The antibody Fv in this study covers a mixed surface on the Fdx protein from Bdellovibrionales: helical segments rich in acidic side chains, neighboring strands, and loops that expose proline, phenylalanine and leucine.

Target sequence: MKEFLTVSSKSGKIISFLPENIDVSVSQKDHSVLAVAIRAKVPLNHTCGGNATCGTCRVLVVKGLEKLPPRNELEQEMAEDRGFQPFERLACQIEPVDGLTVEIPLSDD

Starting antibody: VH: EVQLVESGGGLVQPGGSLRLSCAASGFTFSKNNMNWVRQAPGKGLEWVSWISDYSDQAYYADSVKGRFTISRDNAKNSLSLQMNSLRDEDTAVYYCARLQFSKSIGGKNVWGQGTTVTVSS VL: DIQMTQSPSSVSASVGDRVTITCRASQGINDYLAWYQQKPGKAPKFLIYAASSLASGVPSRFSGSGSGTDFTLTISSLQPEDFATYYCLQYIRPPLTFGGGTKVEIK

Predicted complex (target, then binder):
């Protein structure tokens, strides 16, 4: 049984990562879901360093998409080029809202 | 003309395997997520699986997870569904589909004609 | 999983009638809702997405409304070619889930 992992934070927001099944408290300095993952050492690709140019930080938003604002312009361009579904989001471009659950893609490699 | 054509359906015994194929034409296949959707006789539509454009991500309905594998070959413009450990409830018409809902590109769906899989003892 | 409940399961109506079909989601899905038409022996035809946006080539007698959990498809003046089964689909998150369908029969 995995214990709930808590990073001390003033934000009060929790992001869940699948398939690792890790709950992470959001720090006030976390500006994106990718930043939360990096700080918590969740294995999430980010080849371009979070600039929305590579698409490797794509996650499936399996819970909480209704709480997110629409894609920003950079994310929208990538989504249109790649044909993303609405629940396919770039972790580097989405703010960490409370109650978000994201699934990290399965690697075929 | 935009087209999806499924093949590979047939009669198979429970516990058996079958591989479905879908040939795509008339659009840029490699830039589109692809889906399988099925419909059991006299029943409604059930989403089965999808695969991302680069094959780096796939998702499955719980009813088929662990038994079905979606794959694609972008060089051949083809989508596949490997179905193992088949059960009676997998009997359905299987559709290959491009399900796009973005307002900025006009929401585009393309569906094949379907291929029938019958699982019976 | 998000359960989609359609009603009615079937309706009989005359040409020219206004037909209303409803779809209810078990959880909030904002406007991530599509409608499909399916005729016997055919693949589904894409009608509406984002709850109210008409797909290309869909006649203006079709309209969609709603947000959150309650959605409506309306056919303002039923035509003979509208005899079909209609499905809603939520696409806010996987697994994508369809409603059970509403069969529209022409008297």
């Amino acid at each position: 049984m995995k214990e709930f992992l808590t990073v001390s934070s003033k934000s009060g927001k929790i992001i869940s990562f699948l398939p690792e099944n890790i709950d992470v408290s959001v720090s006030q300095k976390d500006h994106s879901v990718l930043a939360v993952a990096i700080r918590a050492k969740v294995p999430l690709n980010h080849t371009c360093g979070g600039n929305a140019t590579c698409g490797t930080c794509r996650v499936l938003v399996v819970k909480g998409l209704e709480k997110l604002p629409p894609r920003n312009e950079l994310e929208q361009e990538m989504a249109e080029d790649r044909g993303f579904q609405p629940f396919e989001r770039l972790a580097c471009q989405i703010e960490p809202v409370d109650g978000l659950t994201v699934e990290i893609p399965l690697s075929d490699d | 003309e935009v087209q999806l054509v499924e093949s590979g359906g047939g009669l198979v015994q429970p516990g058996g395997s079958l591989r479905l194929s879908c040939a795509a034409s008339g659009f840029t296949f490699s830039k589109n997520n692809m889906n399988w959707v099925r419909q059991a006789p006299g029943k409604g539509l059930e989403w089965v699986s999808w695969i991302s454009d680069y094959s780096d991500q796939a998702y499955y309905a719980d009813s088929v997870k662990g038994r079905f594998t979606i794959s694609r070959d972008n060089a051949k413009n083809s989508l596949s569904l490997q179905m193992n450990s088949l059960r009676d409830e997998d009997t359905a018409v299987y559709y290959c589909a491009r399900l796009q809902f973005s307002k900025s590109i006009g929401g585009k769906n393309v569906w094949g004609q379907g291929t029938t899989v019958t699982v019976s003892s | 999983d998000i359960q989609m409940t359609q009603s009615p399961s079937s309706v009989s109506a005359s040409v020219g009638d206004r037909v209303t079909i409803t779809c209810r989601a078990s959880q909030g899905i904002n406007d991530y809702l599509a409608w499909y038409q399916q005729k016997p022996g055919k693949a589904p035809k894409f009608l509406i997405y984002a709850a109210s946006s008409l797909a290309s080539g869909v006649p203006s007698r079709f309209s969609g409304s709603g947000s959150g959990t309650d959605f409506t498809l309306t056919i303002s003046s039923l035509q003979p070619e509208d005899f079909a089964t209609y499905y809603c689909l939520q696409y806010i998150r996987p697994p994508l889930t369809f409603g059970g369908g509403t069969k529209v029969e022409i008297k």

All structures and binding effects described here are computed predictions, not measurements. Numbering runs sequentially along each chain, and numbered residues without a heavy-chain or light-chain label belong to the target. Each candidate is compared with the parent sequence, the best design up to that point, and a mutation is retained only where stated.

The first candidate, heavy-chain D56I, replaces a CDR-H2 aspartate that forms a salt bridge with the target's Arg58. Should the binder carry it, predicted affinity holds about steady. The isoleucine rests against Leu106, and heavy-chain Gln57 loses its hydrogen bond to Arg58. Heavy-chain Asp53 takes over the salt bridge and heavy-chain Tyr59 meets Glu103, which may offset the losses.

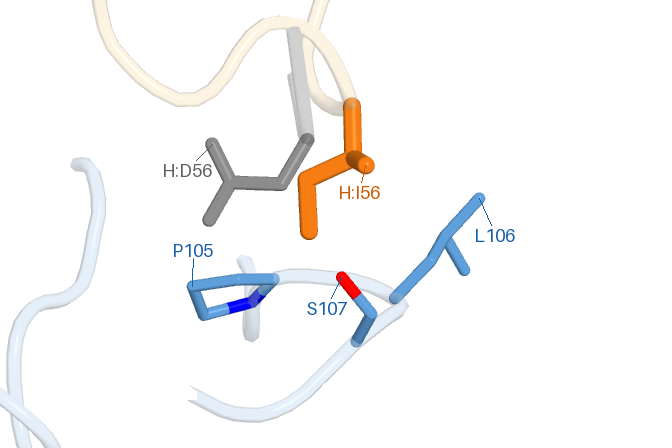
Heavy-chain D56I beside Pro105, Leu106 and Ser107, with the old side chain in gray overlaid on the new pose, the new one in orange and target residues in blue. Here and below, any dashes link polar atoms that lie close in one sampled model; the text goes by what most predictions agree on, which may be fewer bonds.

Heavy-chain S52F enlarges a CDR-H2 serine that only grazes Arg58. Should this mutation be made, recognition of the target is expected to deteriorate sharply. No reliable binding arrangement emerges, possibly because there is too little room for a phenyl ring.

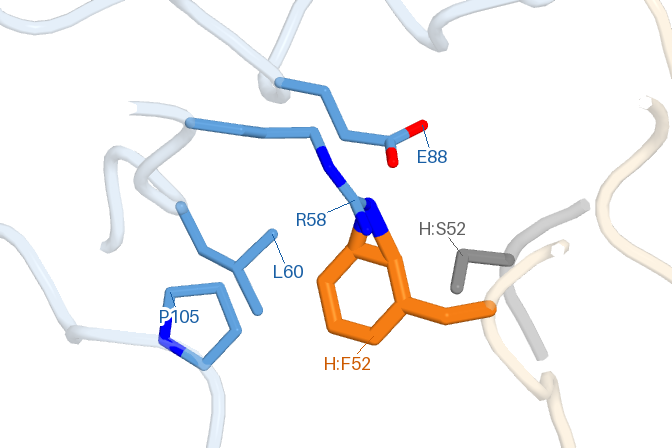
Heavy-chain S52F with the target's Arg58, Leu60, Glu88 and Pro105.

In the same loop, heavy-chain Y54Q exchanges a tyrosine that lies against Arg82. Predicted binding improves, and this candidate becomes the parent sequence. The glutamine makes only glancing contact with Arg82, so the contacts do not explain the gain.

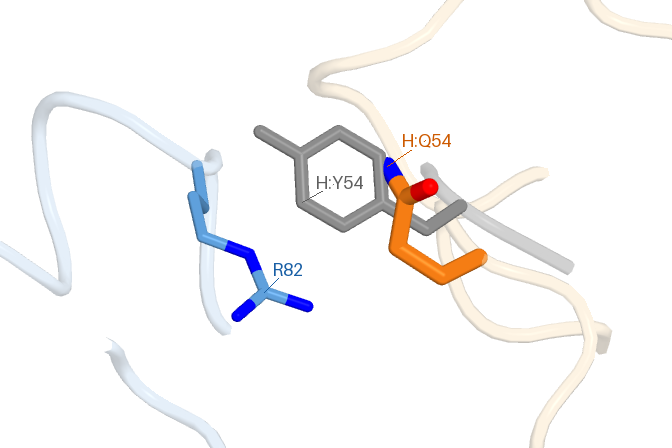
Heavy-chain Y54Q with the target's Arg82.

Heavy-chain D56Y alters the aspartate that, in this parent, pairs with Arg58, touches Pro105 and shares a backbone hydrogen bond with Leu106. Under this mutation, the modelled interface becomes weaker. The tyrosine keeps the backbone bond and reaches Asp109, while Arg58 switches to heavy-chain Asp53. Hydrogen bonds from heavy-chain Gln57 to Arg58 and from heavy-chain Asn33 to Gly83 disappear, suggesting that the rearrangement compensates incompletely.

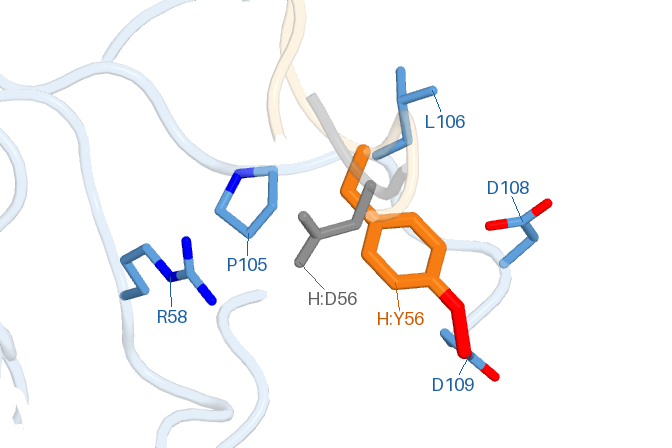
Heavy-chain D56Y with the target's Arg58, Pro105, Leu106 and Asp109.

Light-chain N30H changes a CDR-L1 asparagine that sits against Glu66 in a target helix. Following this mutation, the complex shows greatly impaired binding in the prediction. The histidine scarcely reaches Glu66, and heavy-chain Gln57 loses its bond to Arg58. A rigid ring may fit this spot less well than a compact amide.

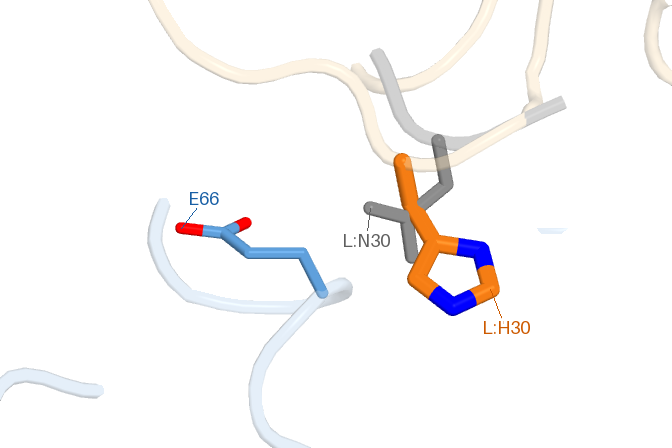
Light-chain N30H with the target's Glu66.

Light-chain I92V shortens a CDR-L3 isoleucine that covers Leu65 and Glu66. Should the binder carry valine here, its computed affinity falls. Contact with Leu65 survives, but that with Glu66 goes, as does the packing of heavy-chain Ser104 against Glu80. The extra carbon of isoleucine probably helps fill the space beside the helix.

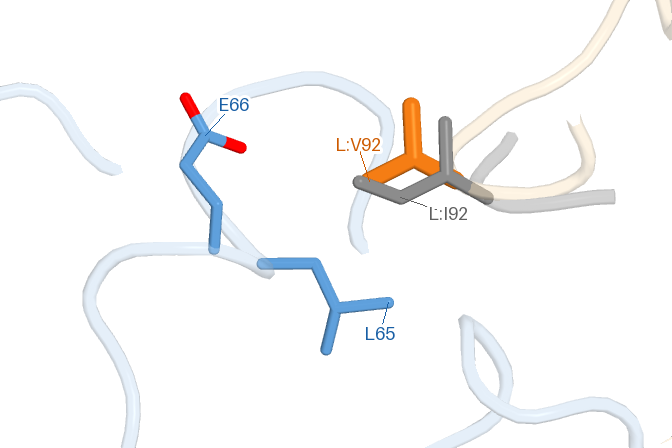
Light-chain I92V with the target's Leu65 and Glu66.

Light-chain N30Y puts tyrosine in place of the asparagine resting on Glu66. Should it be made, predicted recognition deteriorates severely. The antibody cannot be placed on the target with confidence. Together with the histidine result, this suggests that the position accommodates aromatic rings poorly.

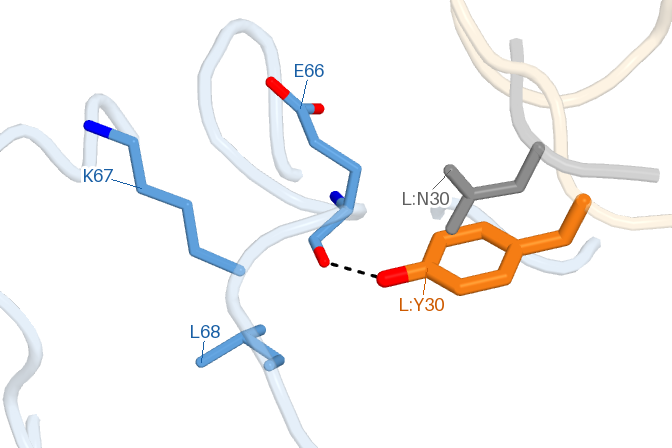
Light-chain N30Y with the target's Glu66, Lys67 and Leu68.

Heavy-chain W50N replaces the CDR-H2 tryptophan that lies across Leu60 and Glu88. Modelled binding drops far below that of the parent sequence. The asparagine finds no lasting contact, and hydrogen bonds from heavy-chain Asn33 to Gly83 and from heavy-chain Asp56 to Leu106 are lost. The broad indole likely supplies packing that also steadies its neighbors.

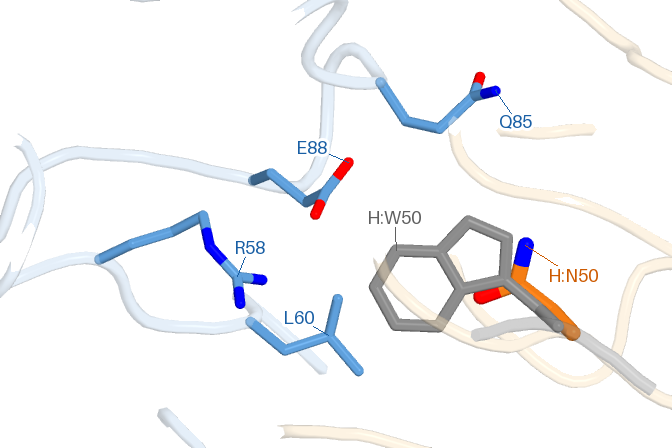
Heavy-chain W50N with the target's Arg58, Leu60, Gln85 and Glu88.

In CDR-H3, heavy-chain S104T adds a methyl group to a serine that touches and hydrogen-bonds to Glu80. Under this mutation, the interface is predicted to become neither appreciably stronger nor weaker. Threonine bonds to both Gln76 and Glu80, so the retained hydroxyl appears to do much the same job.

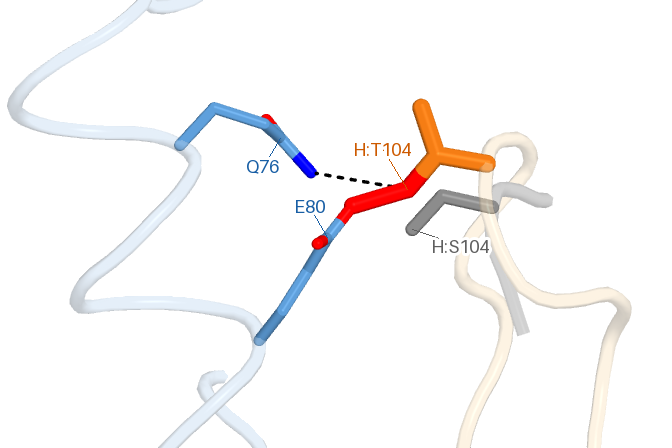
Heavy-chain S104T with the target's Gln76 and Glu80.

Heavy-chain L99K introduces a charge at a CDR-H3 leucine whose backbone hydrogen-bonds to Gln85. Following the change, computed binding is essentially unchanged. The bond persists, as is reasonable for one that needs no particular side chain. Elsewhere, heavy-chain Asn33 gains contact with Gln85 while light-chain Leu96 leaves Phe87.

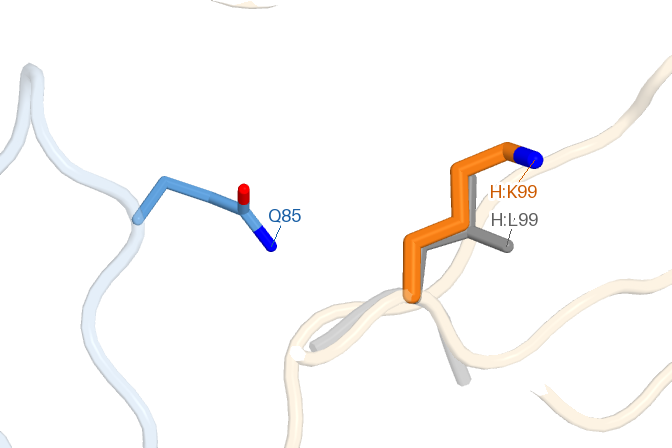
Heavy-chain L99K with the target's Gln85.

Heavy-chain D56V substitutes a branched hydrocarbon for the aspartate that engages Arg58, Pro105 and the Leu106 backbone. Should the binder carry it, affinity is expected to fall. Valine contacts Pro105 and Ser107 without the backbone bond, and Arg58 again pairs with heavy-chain Asp53 while losing its bond to heavy-chain Gln57. The aspartate's polar network seems preferable in this parent, although the tolerance of isoleucine in the starting sequence argues that the charge is not indispensable.

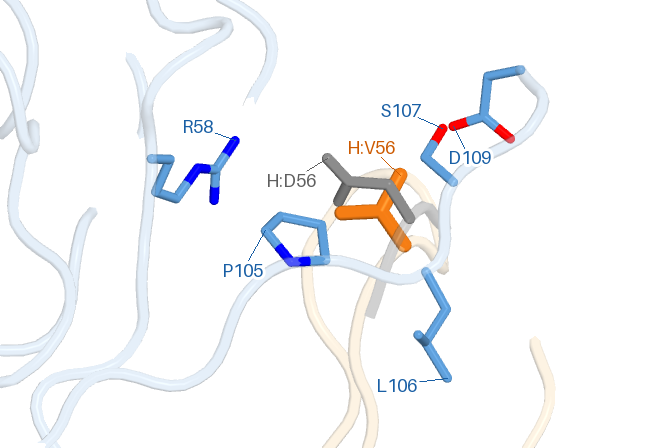
Heavy-chain D56V with the target's Arg58, Pro105, Leu106 and Ser107.

Light-chain R93Q neutralizes a CDR-L3 arginine that leans on Val62. Should this mutation be made, predicted recognition continues largely unaltered. Glutamine keeps the contact and adds a hydrogen bond to the Val62 backbone, while light-chain Pro94 also meets that residue. These gains may be cancelled as heavy-chain Asp56 lets go of Pro105 and Leu106.

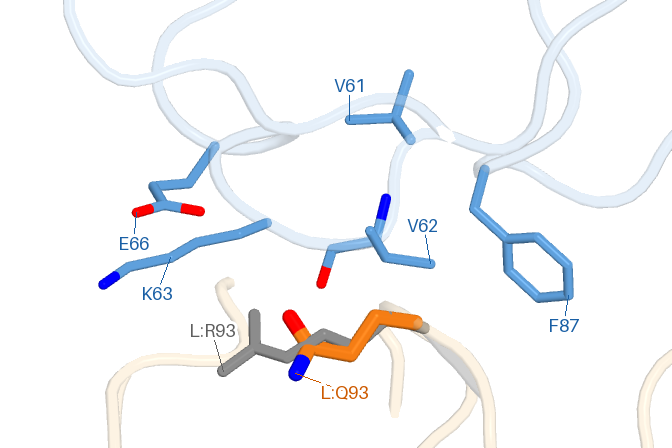
Light-chain R93Q with the target's Val62, Lys63, Glu66 and Phe87.

Heavy-chain K31Q replaces the CDR-H1 lysine that forms a salt bridge with Asp81. Computed binding deteriorates relative to the parent sequence. The glutamine merely brushes Arg82, and heavy-chain Asn33 loses its bond to Gly83. A neutral amide presumably cannot replace the attraction between opposite charges.

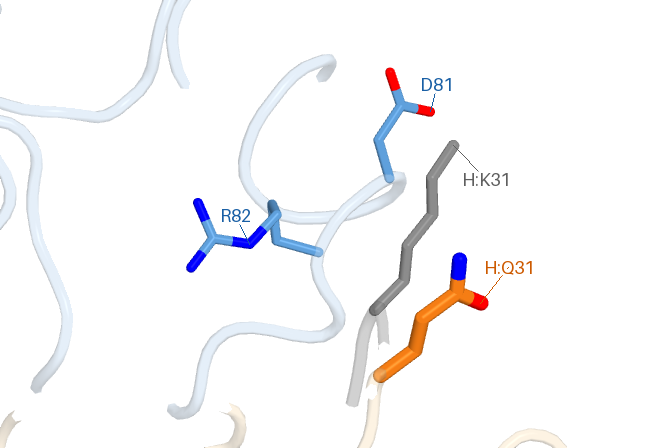
Heavy-chain K31Q with the target's Asp81 and Arg82.

Light-chain I92K places lysine where isoleucine meets Leu65 and Glu66. Under this mutation, the predicted interface becomes much weaker, and no dependable bound structure is obtained. Although Glu66 offers an opposite charge, this result and the valine result both suggest that well-fitted nonpolar bulk matters more here.

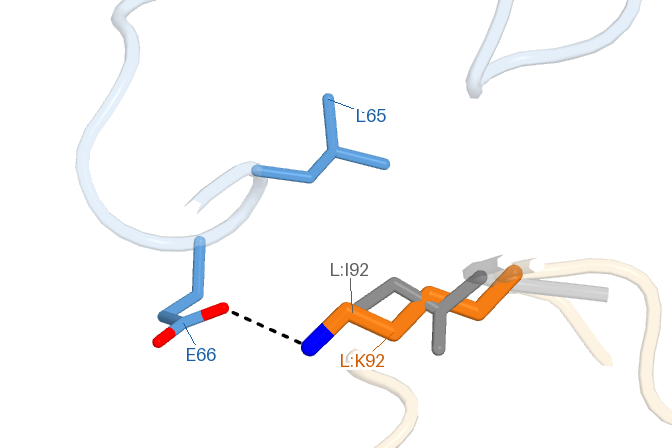
Light-chain I92K with the target's Leu65 and Glu66.

Heavy-chain W50H puts a different aromatic ring in place of the tryptophan on Leu60 and Glu88. Following this mutation, modelled binding is severely impaired. The binding geometry is uncertain, but histidine, like asparagine, is probably too small and polar to stand in for the indole.

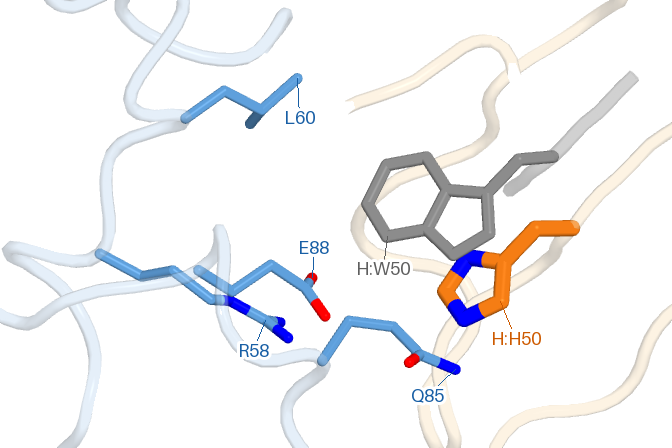
Heavy-chain W50H with the target's Arg58, Leu60, Gln85 and Glu88.

Heavy-chain S52V changes the serine at the fringe of Arg58 to valine. Should the binder carry it, predicted affinity falls steeply, with no well-defined complex. Since valine and phenylalanine both fare badly, the site may require a very small side chain, a hydroxyl, or both.

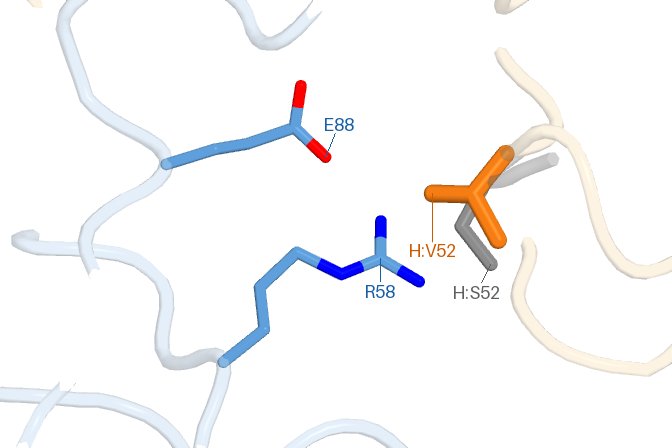
Heavy-chain S52V with the target's Arg58 and Glu88.

Heavy-chain N33S shortens a CDR-H1 asparagine that hydrogen-bonds to Glu88 and the Gly83 backbone. Should it be made, recognition is predicted to improve greatly, and this candidate becomes the parent sequence. Serine bonds to Gln85 instead, while heavy-chain Gln57 loses its bond to Arg58 and light-chain Leu96 leaves Phe87. The smaller residue may let the target loop settle more comfortably, though the contacts alone do not account for so large a gain.

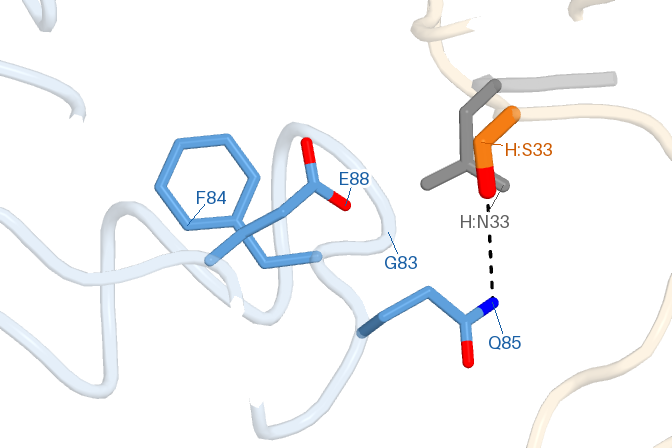
Heavy-chain N33S with the target's Gly83, Phe84, Gln85 and Glu88.

Heavy-chain Q57F replaces a CDR-H2 glutamine that now rests only on Leu60. Predicted binding holds about level with the parent sequence. The ring spreads over Arg58, Val59, Leu60, Ile104 and Pro105, and heavy-chain Asp53 pairs with Arg58. The broader contact brings no clear advantage, perhaps because covering polar groups offsets the added packing.

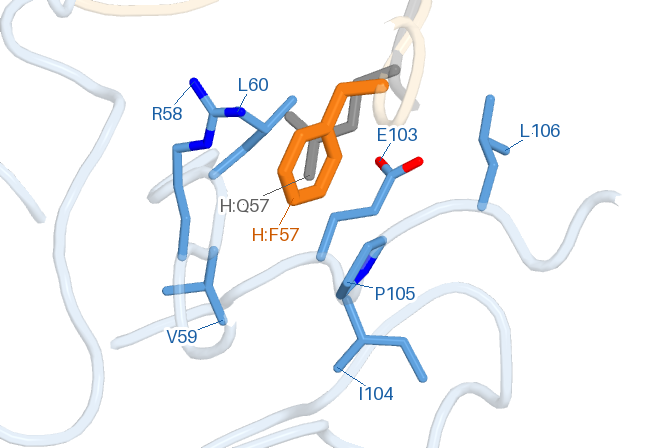
Heavy-chain Q57F with the target's Arg58, Val59, Leu60, Ile104 and Pro105.

The best design of the series carries heavy-chain Y54Q and N33S. It is predicted to bind far better than the starting antibody, and its interface is modelled with confidence.

Final antibody: VH: EVQLVESGGGLVQPGGSLRLSCAASGFTFSKNSMNWVRQAPGKGLEWVSWISDQSDQAYYADSVKGRFTISRDNAKNSLSLQMNSLRDEDTAVYYCARLQFSKSIGGKNVWGQGTTVTVSS VL: DIQMTQSPSSVSASVGDRVTITCRASQGINDYLAWYQQKPGKAPKFLIYAASSLASGVPSRFSGSGSGTDFTLTISSLQPEDFATYYCLQYIRPPLTFGGGTKVEIK

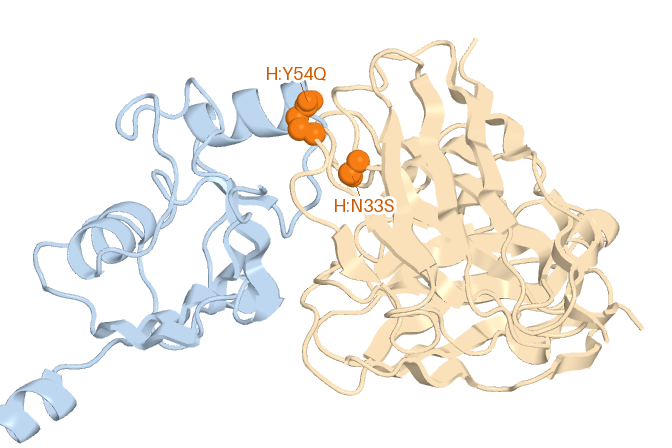
The whole final complex, with the target in pale blue, the binder in pale orange and the side chains that differ from the start as orange spheres.

For this target, the predictions favor nonpolar packing around the loop bearing Pro86 and Phe87, supported by well-placed polar groups. Heavy-chain position 50 calls for tryptophan, which in the final complex lies against Gln85, Phe87 and Glu88, and light-chain position 92 calls for isoleucine against Leu65 and Glu66. Light-chain Tyr32 and Tyr91 cover Pro86 and light-chain Pro94 meets Phe87, although no candidate tests them. The favored charge pairs join heavy-chain Lys31 to Asp81 and, less strictly, heavy-chain Asp56 to Arg58.

Neutral polar side chains are preferred at several sites: serine at heavy-chain 33 to bond with Gln85, serine at heavy-chain 52, glutamine over tyrosine at heavy-chain 54, and asparagine at light-chain 30 beside Glu66. Heavy-chain positions 57, 99 and 104 and light-chain position 93 each tolerate the alternative examined. The predictions argue against larger hydrophobic residues at heavy-chain 52, rings at light-chain 30, smaller residues at heavy-chain 50, loss of the charge at heavy-chain 31, and shortening or charging light-chain 92. Across this surface, the fit of a side chain appears a better guide to predicted binding than the breadth of its contacts.